Substitutions in a nanobody against a Spo0A C-terminal domain-containing protein

The target was the sporulation initiation factor Spo0A C-terminal domain-containing protein from a Clostridiales bacterium.

Target sequence: MHMRNSYATAVSLGGNTSKCGYSYLASSGEIIVGLGYFPRNELNEKVYKPVAAIYRTKPHLVAREIARAVEEIWEHGDRERLRDVLGHKIIDKPTPAEVMQALANYIAEGERVIM

Starting nanobody, numbered sequentially along the chain: QVQLVESGGGLVQAGDSLRLSCAASGRTSNTVFAGWFRQALGKEREFVAVIMWLAGAPYYTDSVKGRFTISRDNAKNTVYLQMNSLKPEDTAVYYCARGSYFDFDDGRRSDSFSYWGQGTQVTVSS

Predicted starting complex, target first:
């Protein structure tokens, strides 16, 4: 048993995958897998700052570009693929937090549940 | 349990290149960061480079940027460090490491890693 590729999963959601937010989203998911929990009240410290360090940018720009990537996935992406990654039917546009948490769980593929 | 084995060290002259390899055996599914540290004689171990195992995103200490390249081969469960334009101050024992977390704040970066290799000596003469 092994984890799914984070970047391949993020780009499989479709849309304009050349946007930097796709790389940030993939890295955020992988970081959350490593943490072992979803840092709901610590996203800036535990996710956005690490991603910003990796990509040589600022945490608020990471958050913004992730949100833009989620919007791009919703507007122009593959809704069937998004449903597969989220693990349930989609009623409304998911928030960036919901997508990051779902991506982390999808990457982990049953190794553990990230709450 | 993960076992890490470094190779590729040696004695070279300033300006030369070396490529280090670090093969892992055993279960690696819980490690999302792979990295390299080095320890010069009489010095504390210092961070060199880290890579996100799945995403492939690298991060480097300032003194090696533009000269060193970290990479990985997921299929071979191996991490590499390509060291170009080597300088005498790069002389150290180089250690590979794997972990589930990396502390991007200063200070305790080595504490973030749970698995370590035995090290390989790199000596750069002028």
């Amino acid at each position: 048993m092994h984890m799914r590729n984070s970047y391949a999963t993020a780009v499989s959601l479709g849309g304009n995958t050349s946007k930097c937010g796709y790389s940030y989203l993939a890295s955020s998911g992988e970081i959350i897998v490593g943490l072992g929990y979803f840092p709901r009240n610590e996203l800036n410290e535990k996710v956005y700052k690490p991603v910003a360090a990796i990509y040589r940018t600022k945490p608020h720009l990471v958050a913004r570009e992730i949100a833009r990537a989620v919007e791009e996935i919703w507007e122009h992406g593959d809704r069937e693929r998004l449903r597969d990654v989220l693990g349930h039917k989609i009623i409304d546009k998911p928030t960036p937090a919901e997508v990051m948490q779902a991506l982390a769980n999808y990457i982990a593929e049953g190794e553990r549940v990230i709450m | 349990q993960v076992q890490l084995v470094e190779s590729g060290g040696g004695l070279v002259q300033a300006g030369d290149s070396l490529r280090l390899s670090c093969a892992a055996s055993g279960r690696t599914s819980n490690t999302v960061f792979a990295g390299w540290f080095r320890q010069a004689l009489g010095k504390e171990r210092e961070f060199v480079a880290v890579i996100m195992w799945l995403a492939g995103a690298p991060y480097y200490t300032d003194s090696v940027k533009g000269r060193f390249t970290i990479s990985r081969d997921n299929a071979k469960n191996t991490v590499y460090l390509q060291m170009n334009s080597l300088k005498p101050e790069d002389t150290a024992v180089y250690y590979c490491a794997r972990g589930s977390y990396f502390d991007f704040d200063d200070g305790r970066r080595s504490d973030s890693f749970s698995y370590w290799g035995q090290g390989t000596q790199v000596t750069v003469s002028s």

All structures and all effects of sequence changes described here came from computational prediction, and none was measured.

The first round made N30T in the nanobody's CDR1 and S100N in CDR3. N30 had no consistent contact with the target, while S100 rested against target G34. The variant outperformed the starting design in silico and became the baseline. T30 now touched target E111 and formed a backbone hydrogen bond to target R112, N100 stayed against G34, and nanobody S29 gained a hydrogen bond to the backbone of target M1. Firmer anchoring of CDR1 may have helped, although the two substitutions could not be credited separately.

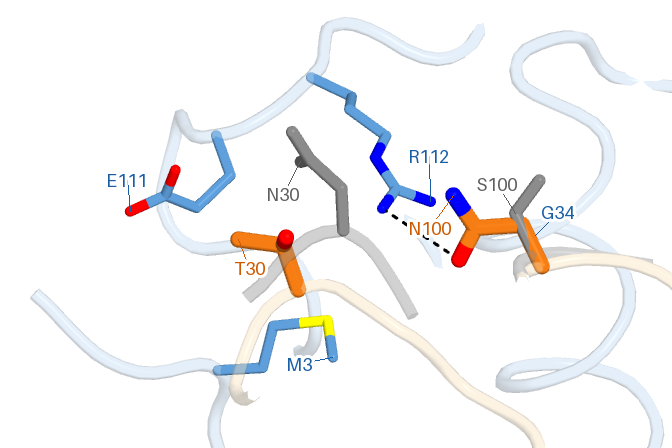
N30T and S100N with target M3, G34, E111 and R112; in the close-ups, old side chains are gray, new ones orange and target residues blue. Dashes in these pictures mark polar contacts in a single prediction; only those that persist from model to model count as bonds in the text.

The next round combined L54Y in CDR2 with F104L in CDR3. L54 had packed against target M3, N5 and E30, with backbone hydrogen bonds to the latter two, and F104 had covered target P50, A53 and I54. The pair scored far below the baseline and was dropped. The nanobody could no longer be placed reliably. Tyrosine may have been too bulky for its site, or leucine a poor replacement for the flat phenyl ring.

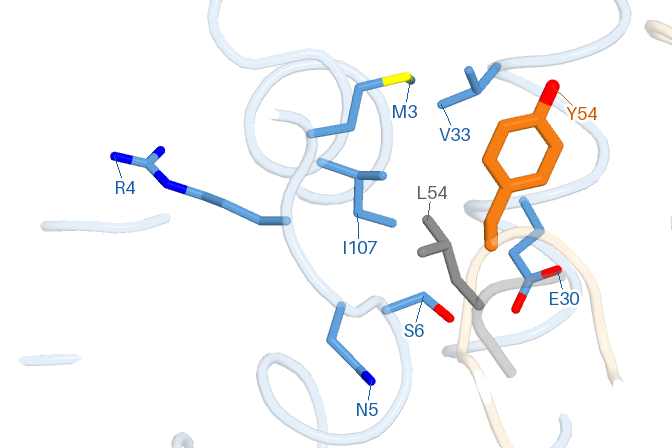
L54Y with nearby target residues, including M3, N5 and E30.

Round three paired A55I in CDR2 with F104W. A55 had used its backbone to hydrogen-bond with target S6 and E30, and F104 lay on the helical patch of target P50, A53 and I54. The modelled interaction became much weaker, with no dependable arrangement of the complex. Both substitutions added bulk, and a branched side chain at 55 could have crowded the close approach that backbone hydrogen bonds require.

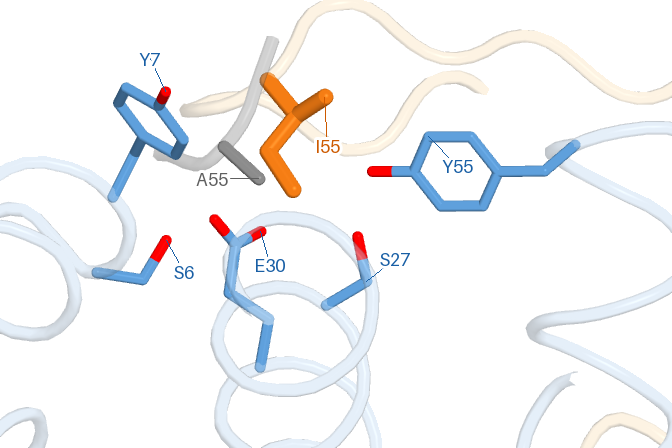
A55I with target S6, Y7, S27, E30 and Y55.

In round four, T31M in CDR1 accompanied F104V. T31 had only grazed target M3, whereas F104 had its patch around target A53. This design came out far behind in the prediction. M31 found no lasting partner, and V104 touched target K49 and A53 but missed P50 and I54. Nanobody S29 also lost its bond to target M1. New contacts from nanobody T30 to target R112 and nanobody Y59 to target I54 evidently did not compensate. Valine was plausibly too small to cover the patch.

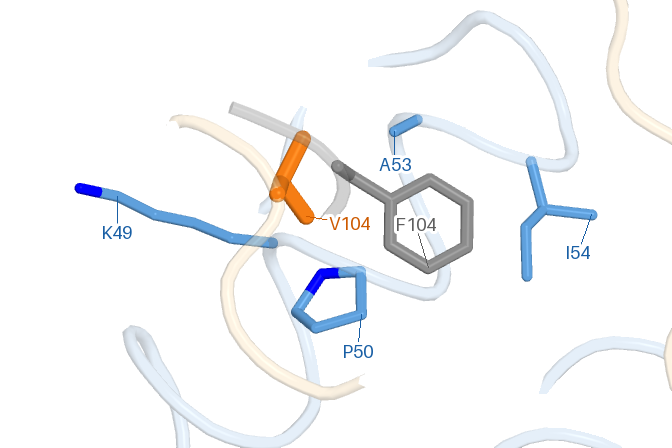
F104V with target K49, P50, A53 and I54.

Round five introduced R27N in CDR1 and A57L in CDR2. R27 had formed a salt bridge with target E111, and A57 had sat against target Y55. The variant ranked far lower, and its position on the target was uncertain. Neutral asparagine could not preserve the charge pairing, while leucine may have overfilled a space suited to a methyl group. Either could have been responsible.

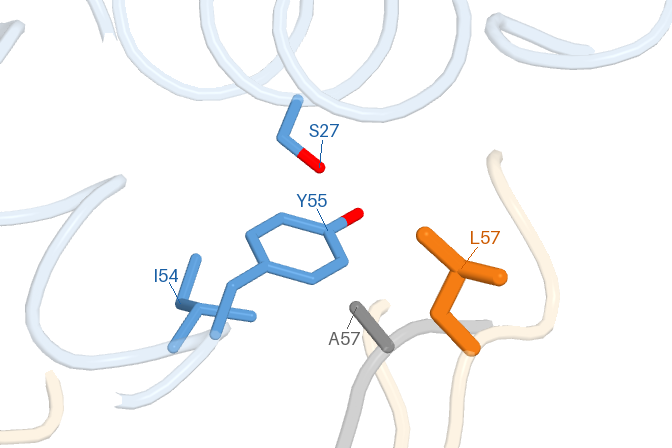
A57L with target S27, I54 and Y55.

Round six made a single substitution, V32I, where CDR1 packed against target E30, V33 and G34. It underperformed the baseline by a wide margin in silico, leaving no trustworthy model of the complex. Isoleucine has just one more carbon than valine, so the result suggested a very tight fit. Glycine has no side chain, and a residue resting against a helix at a glycine may have little room to grow.

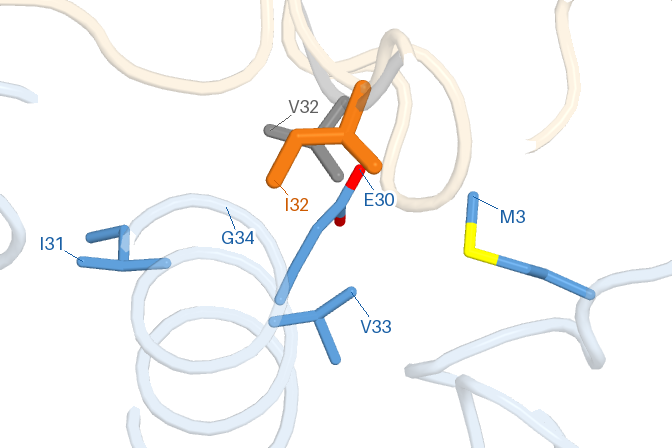
V32I with target M3, E30, I31, V33 and G34.

The seventh round made T30E and L54N. Nanobody T30 had contacted target E111 and R112, and L54 had lain against target M3, N5 and E30. The pair scored far below the baseline, and the prediction settled on no convincing placement. The new glutamate may have been repelled by E111, while asparagine replaced a hydrophobic packing surface with a polar amide.

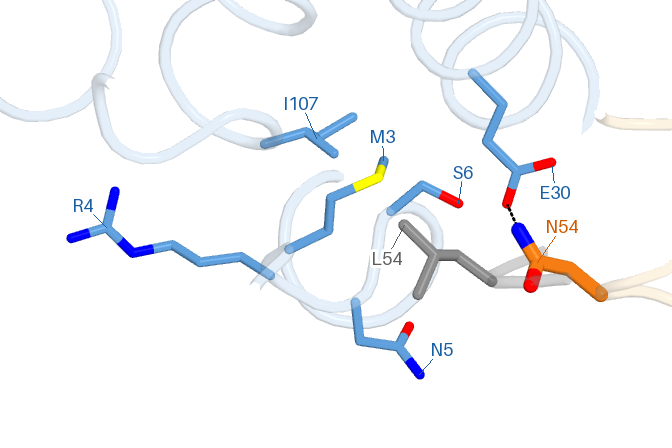
L54N with surrounding target residues, including M3, N5, S6 and E30.

Round eight changed two CDR3 serines through S110D and S112G. Neither had made sustained contact with the target. The modelled interaction got stronger, and both substitutions joined the baseline. The new residues also stayed clear of the target. Elsewhere, nanobody T30 gained contact with target M3, and nanobody S29 lost its bond to target M1. The contacts did not explain the gain, though an indirect effect on loop shape was possible.

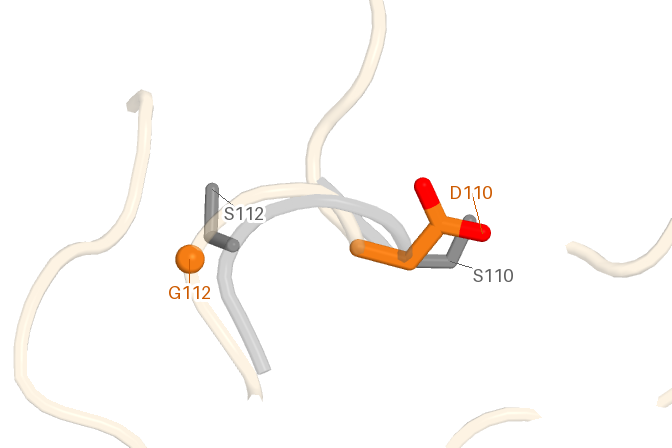
S110D and S112G, with no target residue near enough to be drawn.

Round nine combined N100D with F104W. N100 had rested on target G34, and F104 on target P50, A53 and I54. The design came out far behind in the prediction. The nanobody shifted, with D100 losing regular contact and W104 lying against target I54 and R56 and hydrogen-bonding to the I54 backbone. Nanobody F33, Y59 and D103 gained contacts around target A53 and I54, but nanobody V32 lost target V33 and G34, and nanobody L54 lost its packing on target N5. The larger ring or the new charge may have drawn the nanobody away from a better fit.

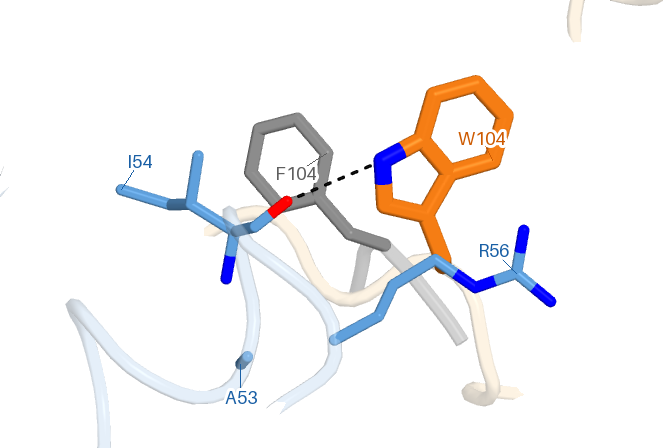
F104W with target A53, I54 and R56, the earlier nanobody overlaid on the new pose.

Round ten made W53L and P58L, both in CDR2. The W53 backbone had hydrogen-bonded to target E30, and P58 had just brushed target I54. The variant ranked far lower, and no credible complex emerged. Leucine could in principle make the same backbone bond, so the direct contacts offered little explanation. The tryptophan and the rigid proline may have helped to hold the loop in shape.

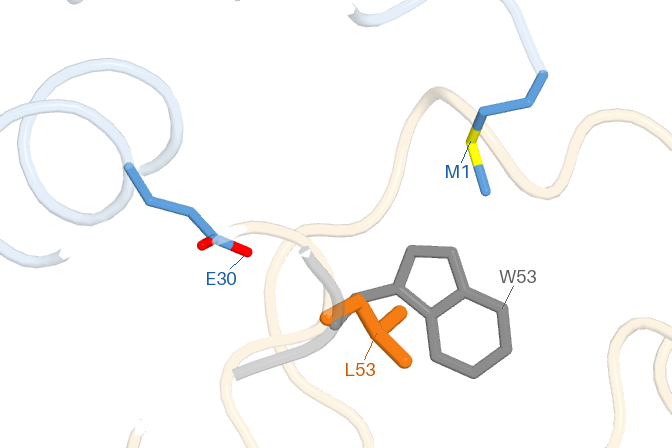
W53L with target M1 and E30, the variant overlaid on the earlier design's pose.

In round eleven, Y59N in CDR2 was paired with F104Y. Both original rings had touched target A53, with F104 also reaching target P50 and I54. The variant underperformed in silico. N59 hydrogen-bonded to the A53 backbone and touched target I54 and R56. Y104 kept A53 and formed a hydrogen bond to R56, which also gained a salt bridge with nanobody D62. Nanobody V32, however, traded target V33 and G34 for I31, and nanobody L54 lost its packing on target N5. As in round nine, new polar bonds seemed not to repay the loss of established packing.

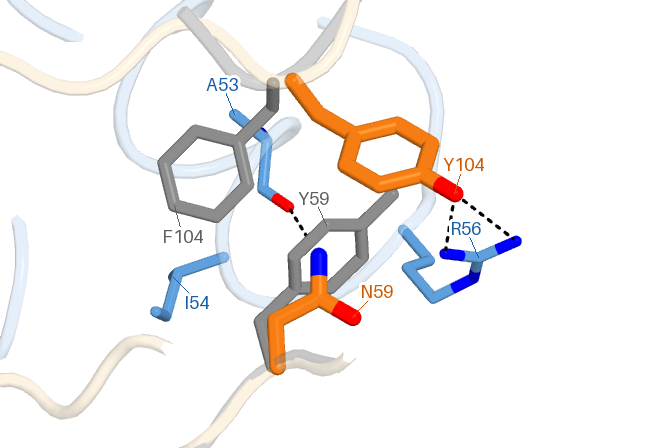
F104Y and Y59N with target A53, I54 and R56, the earlier nanobody overlaid on the new pose.

Round twelve brought T30V and N100H. In the baseline, T30 touched target M3 and N100 touched target G34. The modelled interaction grew much weaker, and the nanobody's placement became unreliable. Valine resembles threonine in shape but lacks its hydroxyl, and histidine put a rigid ring beside the target helix. Which difference mattered remained unresolved.

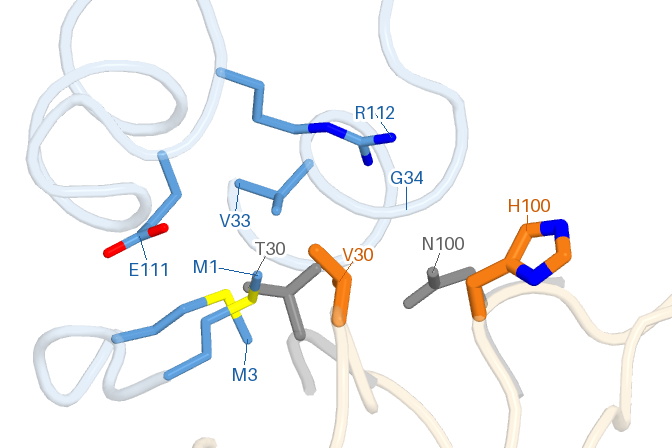
T30V and N100H with nearby target residues, including M3, G34, E111 and R112.

Round thirteen made M52L alone. This CDR2 methionine had packed against target S27, E30, I31 and I54. The variant scored above the baseline and replaced it. L52 kept the first three contacts and gave up I54, which nanobody Y59 now reached. The shorter, less flexible leucine probably fitted the helix face well while leaving room for the tyrosine.

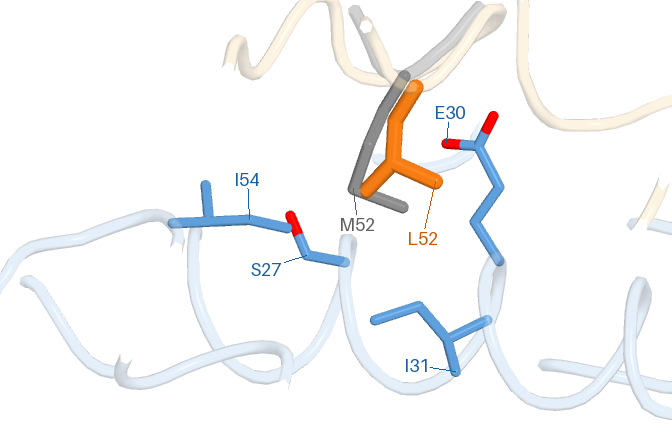
M52L with target S27, E30, I31 and I54.

Round fourteen combined N100L and D105N in CDR3. N100 had lain against target G34, and D105 had been near the similarly charged target E45. The variant ranked about level with the baseline and was not adopted. L100 kept the G34 contact, and N105 only skimmed E45. Nanobody T30 lost its backbone bond to target R112, and nanobody V32 lost target M3. Any relief of repulsion may have been small or offset by those losses.

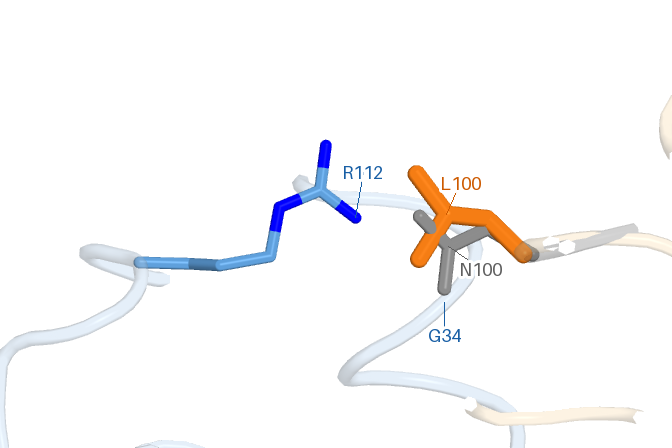
N100L with target G34 and R112.

Round fifteen made L54I in CDR2 and Y101W in CDR3. L54 had packed on target M3, N5 and E30, with backbone bonds to N5 and E30, while Y101 lay against target L35. The pair came out behind in the prediction. Nanobody I54 kept the packing and added target S6, and W101 extended to target K46. However, the backbone bonds from position 54 to target N5 and from nanobody A55 to target S6 disappeared, as did the contact of nanobody V32 with target M3. Isoleucine branches closer to the backbone than leucine and may have disturbed the loop, though W101 could also have contributed.

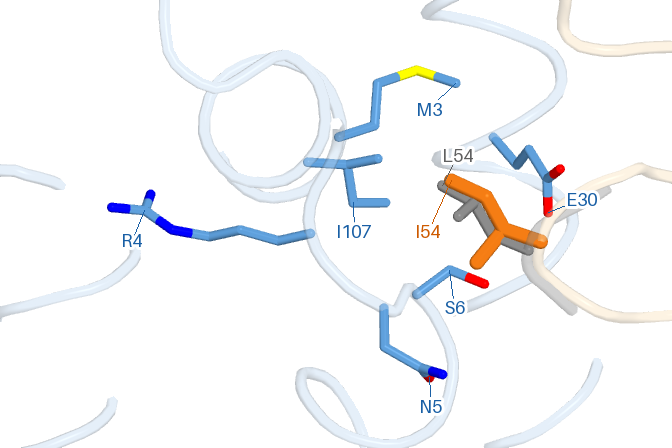
L54I with surrounding target residues, including M3, N5, S6 and E30.

The best design overall came from round thirteen and carried N30T, M52L, S100N, S110D and S112G. It ranked far higher than the starting nanobody, and its interface was predicted with confidence.

Final sequence: QVQLVESGGGLVQAGDSLRLSCAASGRTSTTVFAGWFRQALGKEREFVAVILWLAGAPYYTDSVKGRFTISRDNAKNTVYLQMNSLKPEDTAVYYCARGNYFDFDDGRRDDGFSYWGQGTQVTVSS

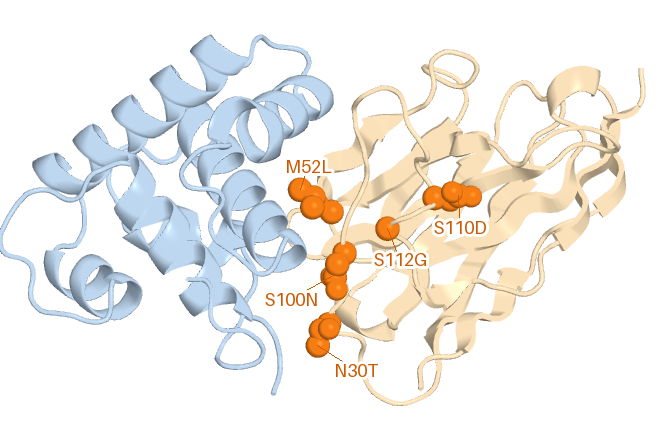
The final complex, with the target pale blue, the nanobody pale orange and the side chains that differ from the start as orange spheres.

The predictions favored a close fit around target E30. Nanobody W53, L54 and A55 all made backbone hydrogen bonds to it, supported by bonds to target N5 and S6. Compact hydrophobic side chains surrounded this anchor: V32 against target M3, E30, V33 and G34, L52 against target S27, E30 and I31, and L54 against target M3, N5 and E30. The clearest evidence came from the single substitutions, which preferred valine to isoleucine at 32 and leucine to methionine at 52.

The favored design also placed aromatic rings on exposed helix surfaces, with nanobody Y59 on target A53 and I54, Y101 on target L35, and F104 on target P50, A53 and I54. Every variant that replaced F104 or L54 ranked lower, although each carried a second substitution. Threonine appeared to suit nanobody position 30 near target R112, and neutral asparagine or leucine was accommodated at 100. The predictions argued against extra bulk at nanobody 32 and, less directly, at 55 and 57, against negative charge at 30 or 100, and against gaining bonds near target R56 at the cost of packing on target N5, V33 and G34.